The surface our antibody covers is mostly helical, with a stretch of strand along one side and a little loop. It belongs to a YciI family protein from Cupriavidus.

The target: MLCIVFCCDREGSTELRKELQAVHRSYLSDWTDRICFSGPQQDQLGNAFVGSVFILNVVDYQQAVDFIQNEPYNAAGVFASVTIRRLSKGRFNPDLFDTVK

The starting Fv: VH: DVQLQESGPSLVKPSQTLSLTCSVTGDSVTSNSWSWIRKFPGNRLEYMGYVLQNGTTFYNPSLKSRISITRDTSKNQYYLDLNSVTTEDTATYYCANNGGIYWGQGTLVTVSA VL: DIVLTQSPATLSVTPGNSVSLSCRASQSISNMLHWYQQKSHESPRLLIKFAYIRNSGIPSRFSGSGSGTDFTLSINSVETEDFGMYFCQQLYTSPYTFGGGTKLEIK

Here is the predicted structure of the unmutated complex.
């Protein structure tokens, strides 16, 4: 099943994100076969990170919960909110990703 | 400054429900993942379970269906209910955030007839 | 459940000397291991996050190393306030189990 995991940062999380970036990337590499898409969220002007989003292909909702519970940014208190929703298949145009300027 | 404080009874009779409260200050109870952890006599620590920011819970299978973790956003508290206790549930109970950055002071609960 | 085995159970040391504490996991847990100190009548104190990242406010004499199954907490030049219990915890999969602890005591 597809799940979106939509996380919003706590204020003042910039230094903690920098400290944990390598551990976070290592965690995501263990999930490479289950992450359809992920990226940091930015403010409107692109000046600061304000969250993270993950679109997962998981066996059930609990696996998405396990993903985010164990995720290093979340474990360290970076995320003030976590929203998880199941998705159905819709449109997916991966070639558009490479055209992002 | 996030602070956690456990409260509840220090003595519970066998077969009763152990109910504990964790009061959270300096953070919202919905803005972190919160856990219950207990320490038995003899220094053995057991992870009991958590509640995620969105309200989803996990419970250690060793506690089966005896455990419940809930929250009250208006009081900024989260709770432990442990049903059908025995003397083997005698322990110091801690509330903590995910990742173990913040801990309560711990509360000793004795289960005795 | 993932079993964490800590050794030694007790470690006696003269202040000023350095020590290493071991934690072994029953399966690979990547870097998903925390180290805690707990003194008598106190709550656990997080020392090291994710095997090697020192928590804020922790003295630089504490360091962590290892990945996979074998992890080490090192304390360079032990001070009198360092005596107490030390626990490891895995955060790889729930339930997030703890090791049995190592008691660090004055020799």

Numbering runs sequentially along each chain. Antibody residues are marked VH or VL, and unmarked residues are the target's. Every structure and outcome here is computed, not measured. Each round edits the template, our best design so far, and is compared with it.

## Round 1: CDR-H1 and the VL framework

VH S31F/VL K49N ranks far lower. VH Ser31 hydrogen-bonds through the backbone to Arg10, whereas phenylalanine only lies against it and Ala80. Neutral asparagine gives up VL Lys49's salt bridge to Glu19. Either loss could matter, and we keep the template.

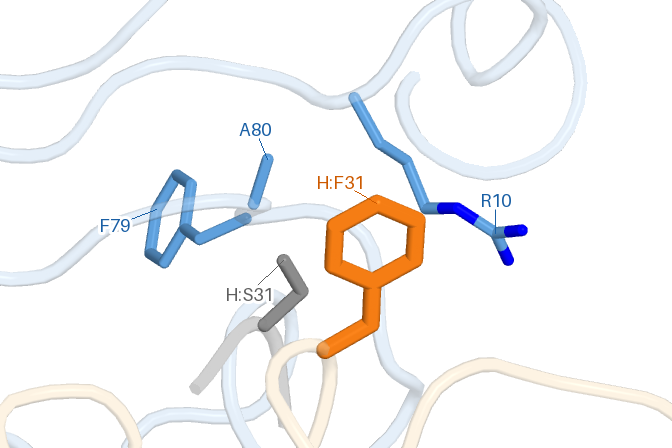
VH S31F beside Arg10, Phe79 and Ala80, with the old side chain gray, the new one orange and target residues blue. Dashes in these pictures mark polar contacts in a single prediction; the text follows the consensus of the predictions, so the two can differ.

## Round 2: CDR-H1 and CDR-L2

VH T30F/VL F50V is a much poorer predicted binder. VH Thr30 only grazes Ala80, but VL Phe50 covers the hydrophobic patch of Leu20, Val23 and Pro72. Valine may be too short for that, though the variant yields no reliable structure to check.

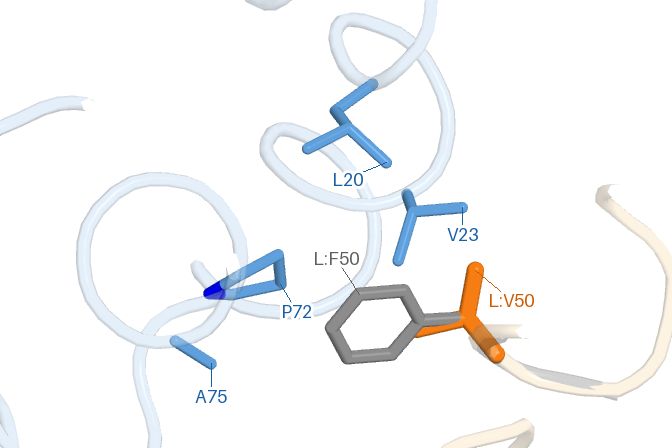
VL F50V laid onto the template's pose, near Leu20, Val23, Pro72 and Ala75.

## Round 3: CDR-H1 and CDR-L3

With VH N32Q/VL Y92W, predicted binding is essentially unchanged. VH position 32 stays peripheral. At VL 92, tryptophan keeps the backbone hydrogen bond to Asn70 and adds packing against Asp30. Neither edit is kept.

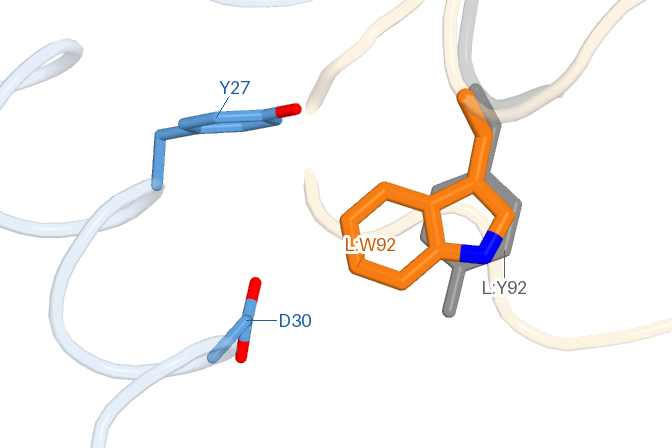
VL Y92W beside Tyr27 and Asp30.

## Round 4: CDR-H2, CDR-L1 and CDR-L3

VH Y50R/VL S30T/VL L91N ranks much lower, and the antibody docks differently. VH Tyr50 rests on Val65 and Gln69, but arginine reaches the Ala75 backbone. VL Thr30 meets the Ala80 backbone, while VL Asn91 finds no stable partner. With everything displaced, we cannot single out a cause.

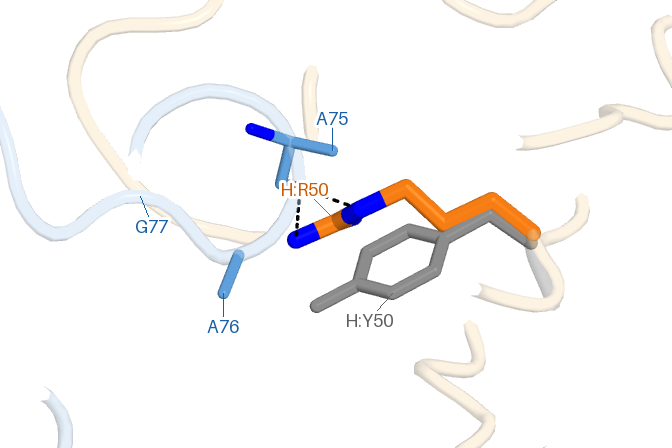
VH Y50R near Ala75, Ala76 and Gly77, with the old binder laid onto the new pose.

## Round 5: CDR-H1 and CDR-H2

Predicted binding is sharply reduced by VH S33D/Y50W, and no dependable pose emerges. Both original residues contact Gln69, VH Ser33 by a hydrogen bond. A charge and a larger ring may be hard to accommodate there.

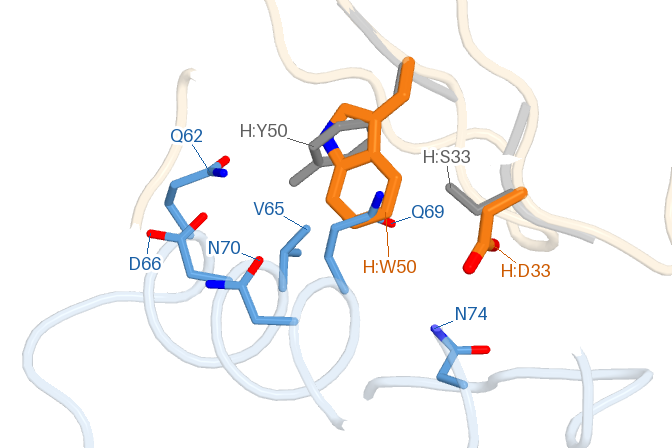
VH S33D/Y50W laid onto the template's pose, near Gln62, Val65, Asp66, Gln69, Asn70 and Asn74.

## Round 6: CDR-H2 and CDR-L3

VH Y50W/VH L52V/VL Y92F also ranks far lower, again with an uncertain pose. Valine shortens VH Leu52, which lies against Ile68 and Gln69, and VL 92 loses its hydroxyl. Tryptophan at VH 50 is shared with the previous round, making it a suspect, though an unproven one.

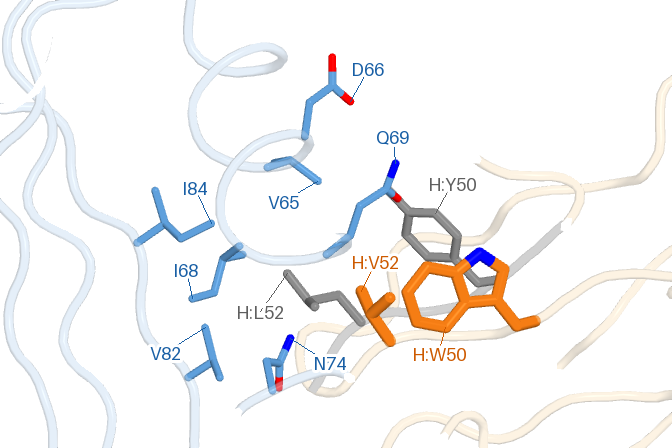
VH Y50W/L52V near Val65, Asp66, Ile68, Gln69, Asn74, Val82 and Ile84.

## Round 7: CDR-H2 and CDR-L3

VH Y50L/VH F58Y/VL Y92K is a better predicted binder and becomes the template. The smaller VH Leu50 leaves Val65 but stays on Gln69. VH Tyr58 brushes Gln62 and Gln69, where phenylalanine had no consistent contact. VL Lys92 exchanges the backbone bond to Asn70 for a salt bridge with Asp30. That charge pairing is a plausible contributor, but the edits share the credit.

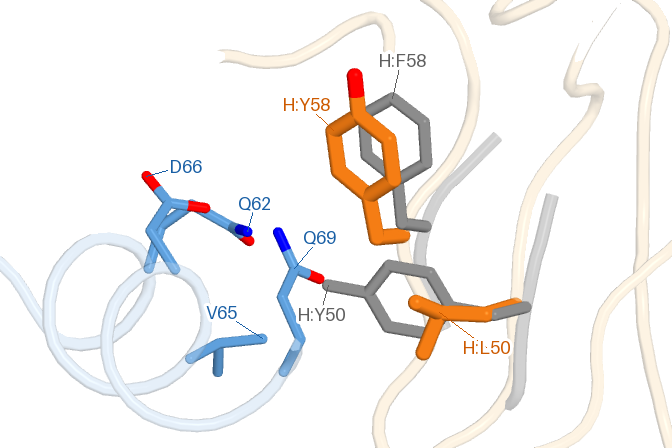
VH Y50L/F58Y beside Gln62, Val65, Asp66 and Gln69.

## Round 8: CDR-L2 and CDR-L3

VL F50N/L91W falls far below the new template. Small, polar VL Asn50 retains Val23 but loses Leu20 and Pro72. VL Trp91 extends from Asn70 to Pro72 and Ala75, but lacks leucine's backbone bond to Asn70. Its wider reach apparently cannot offset the losses.

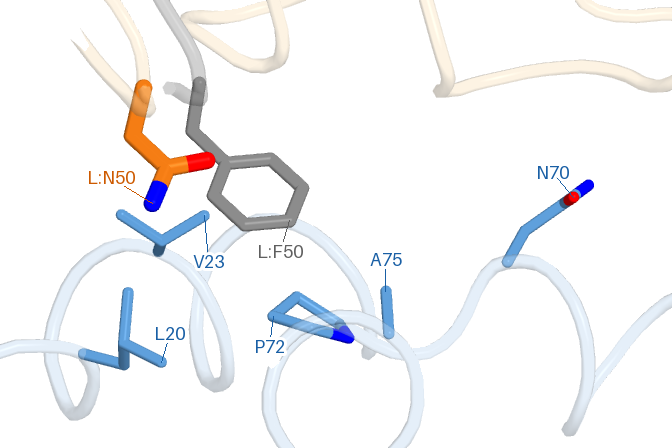
VL F50N near Leu20, Val23, Asn70, Pro72 and Ala75.

## Round 9: CDR-H2

For VH Q53N/Y58R, predicted binding is greatly reduced. VH Gln53 hydrogen-bonds to Asn74 and the Phe79 backbone while lying along Ser81 and Val82. Asparagine, one carbon shorter, loses Asn74 and Ser81. VH Arg58 gains a salt bridge to Asp66, so a new charge pair is no guarantee of improvement.

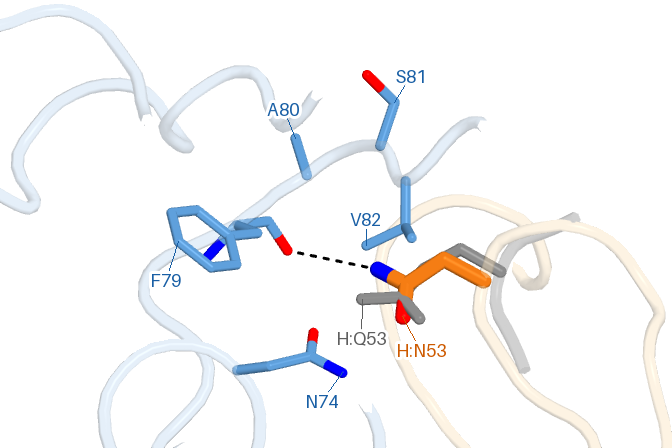
VH Q53N beside Asn74, Phe79, Ala80, Ser81 and Val82.

## Round 10: CDR-H1

VH D27V/S33T ranks lower. Valine cannot maintain VH Asp27's salt bridge to Arg10. Threonine turns VH Ser33's faint contact with Asn74 into a hydrogen bond, but the lost charge pair probably counts for more.

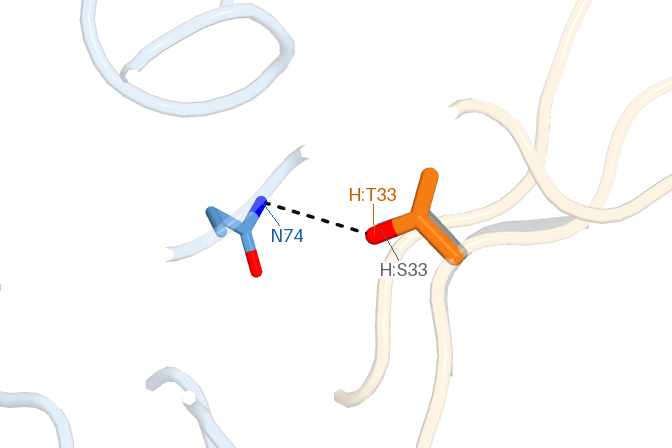
VH S33T beside Asn74.

## Round 11: CDR-H2, CDR-H3 and CDR-L3

VH L52F/VH N98P/VL Y96H is a far poorer predicted binder, with no trustworthy pose. All the original residues meet Gln69, and VH Asn98 and VL Tyr96 hydrogen-bond to both it and Asn70. Proline cannot donate such bonds and histidine has less reach, which may undo this polar network.

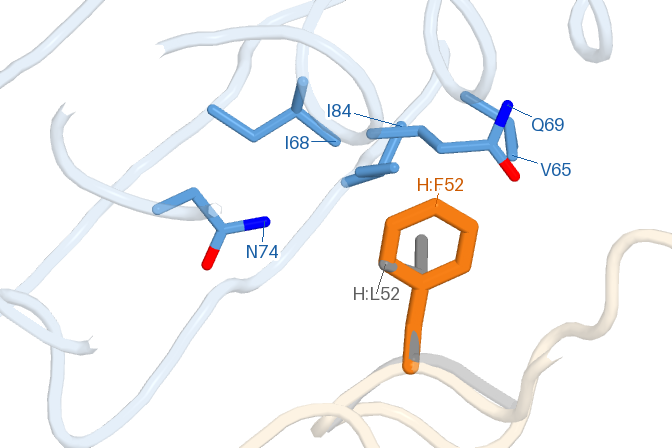
VH L52F near Val65, Ile68, Gln69, Asn74 and Ile84.

## Round 12: CDR-L2 and CDR-L3

VL F50L/Y96L brings a large drop in rank. VL Leu50 holds Val23 and Pro72 but misses Leu20. VL Leu96, with no polar group, loses tyrosine's hydrogen bonds and only skims Gln69 and Asn70. Hydrophobic character alone seems insufficient for this pair of sites.

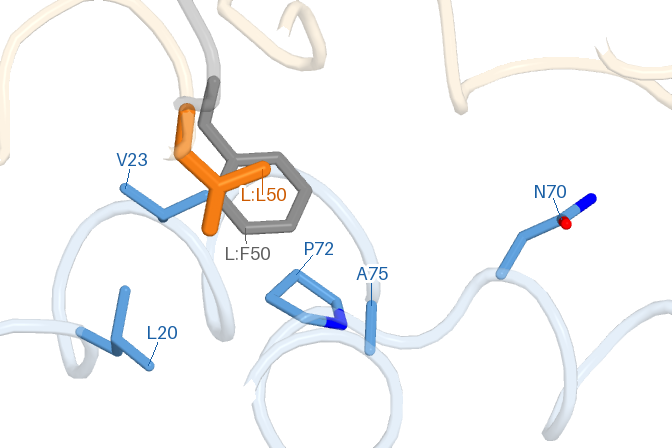
VL F50L near Leu20, Val23, Asn70, Pro72 and Ala75.

## Round 13: CDR-H2 and CDR-L3

With VH L52F/VL Y96W, predicted binding is heavily reduced. VH Phe52 spreads from Gln69 onto Val65 and Ile68. VL Trp96 keeps the hydrogen bond to Asn70 but not to Gln69, and VH Asn98 loses its bond to Asn70. The larger rings may disturb the polar contacts.

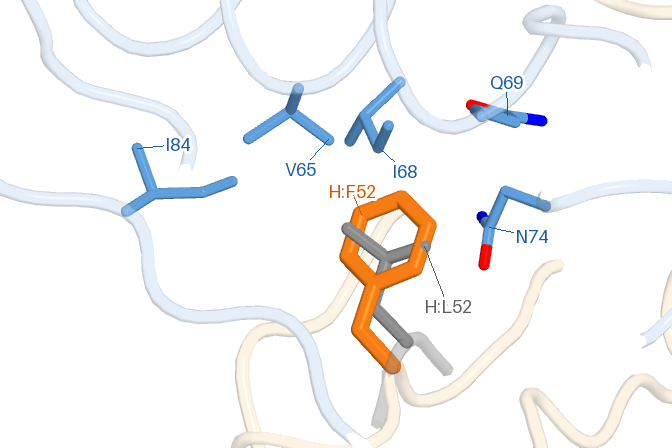
VH L52F against Val65, Ile68 and Gln69, with Asn74 and Ile84 nearby.

## Round 14: CDR-H2 and CDR-L3

VH N54D/VL Y96R ranks higher, and we carry both edits forward. VH Asn54 sits at the margin of the interface. Aspartate settles along the target's strand, pairing backbone to backbone with Val82, packing against Val82 and Thr83, and hydrogen-bonding to the Ile84 backbone. VL Arg96, a long, flexible donor, bonds to Asn70 and the Gln69 backbone. Framework residue VH Tyr47 also picks up Gln69. The strand contacts look helpful, though neither edit is tested alone.

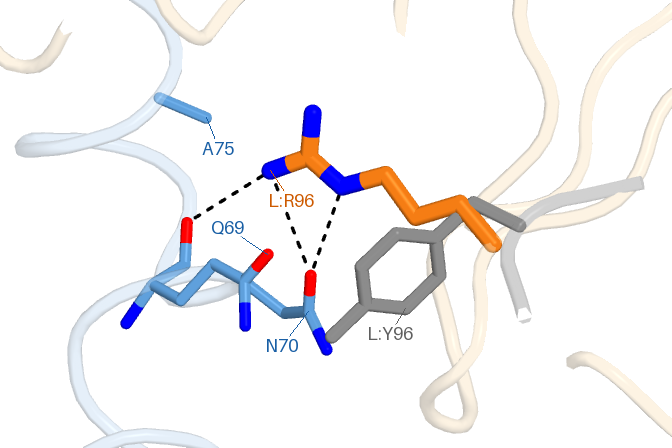
VL Y96R beside Gln69, Asn70 and Ala75.

## Round 15: CDR-H3 and CDR-L3

VH G99Y/VL L91N is a poorer predicted binder. VH Gly99 pairs its backbone with Ala75's, whereas tyrosine merely rests on that residue. VL Asn91 gains a backbone bond to Asn70, but VH Tyr47 and VH Asn98 lose their bonds to Gln69. Glycine may let the loop approach more closely.

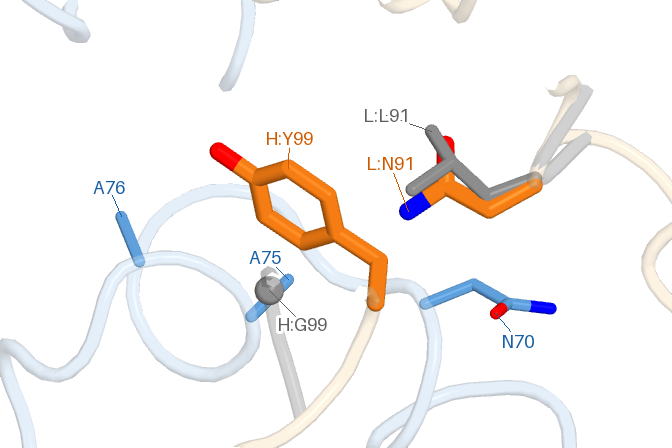
VH G99Y/VL L91N near Asn70, Ala75 and Ala76.

## Round 16: CDR-H2, CDR-L2 and CDR-L3

VH Y58Q/VL F50L/VL L91H ranks lower. VH Gln58 adds Val65 to its Gln69 contact, and VL His91, like leucine, only brushes Asn70. VL Leu50 loses Leu20 and Pro72, while VL Lys49 and VL Ile53 disengage from Glu19. That loosening around CDR-L2 is a likely explanation.

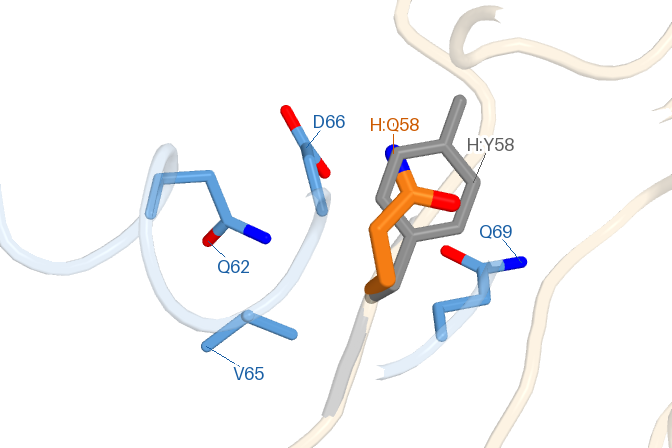
VH Y58Q near Gln62, Val65, Asp66 and Gln69.

## What this target wants

The best design comes from round 14 and carries VH Y50L/N54D/F58Y and VL Y92K/Y96R. It ranks far above the start, with a confidently predicted interface.

Its sequence: VH: DVQLQESGPSLVKPSQTLSLTCSVTGDSVTSNSWSWIRKFPGNRLEYMGLVLQDGTTYYNPSLKSRISITRDTSKNQYYLDLNSVTTEDTATYYCANNGGIYWGQGTLVTVSA VL: DIVLTQSPATLSVTPGNSVSLSCRASQSISNMLHWYQQKSHESPRLLIKFAYIRNSGIPSRFSGSGSGTDFTLSINSVETEDFGMYFCQQLKTSPRTFGGGTKLEIK

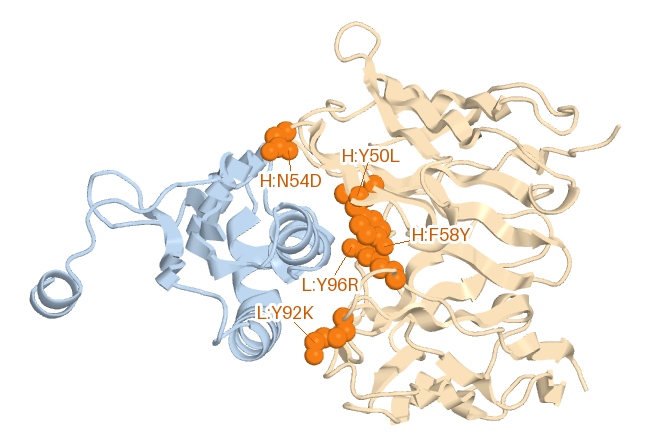
The whole final complex, with the target pale blue, the binder pale orange and the side chains changed from the start as orange spheres.

The predictions favor hydrogen-bonding partners around Gln69 and Asn70, supplied by VH Tyr47, VH Asn98, VL Ser94 and VL Arg96, with moderately sized leucines at VH 50 and 52. Toward the strand, they favor glutamine's reach at VH 53 and aspartate at VH 54, and beside Ala75, glycine at VH 99.

The Leu20, Val23 and Pro72 patch appears to want the aromatic ring of VL Phe50, since every variant with a smaller residue there ranks lower. Around the rim, the favored designs pair opposite charges: VH Asp27 with Arg10, VL Lys49 with Glu19, and VL Lys92 with Asp30.

Because edits always come in groups, these preferences remain inferences. Still, the predictions argue against breaking those salt bridges, shrinking VL Phe50 or VH Gln53, crowding Gln69 with larger rings at VH 50 or 52, and trading the polar contacts at Gln69 and Asn70 for hydrophobic ones.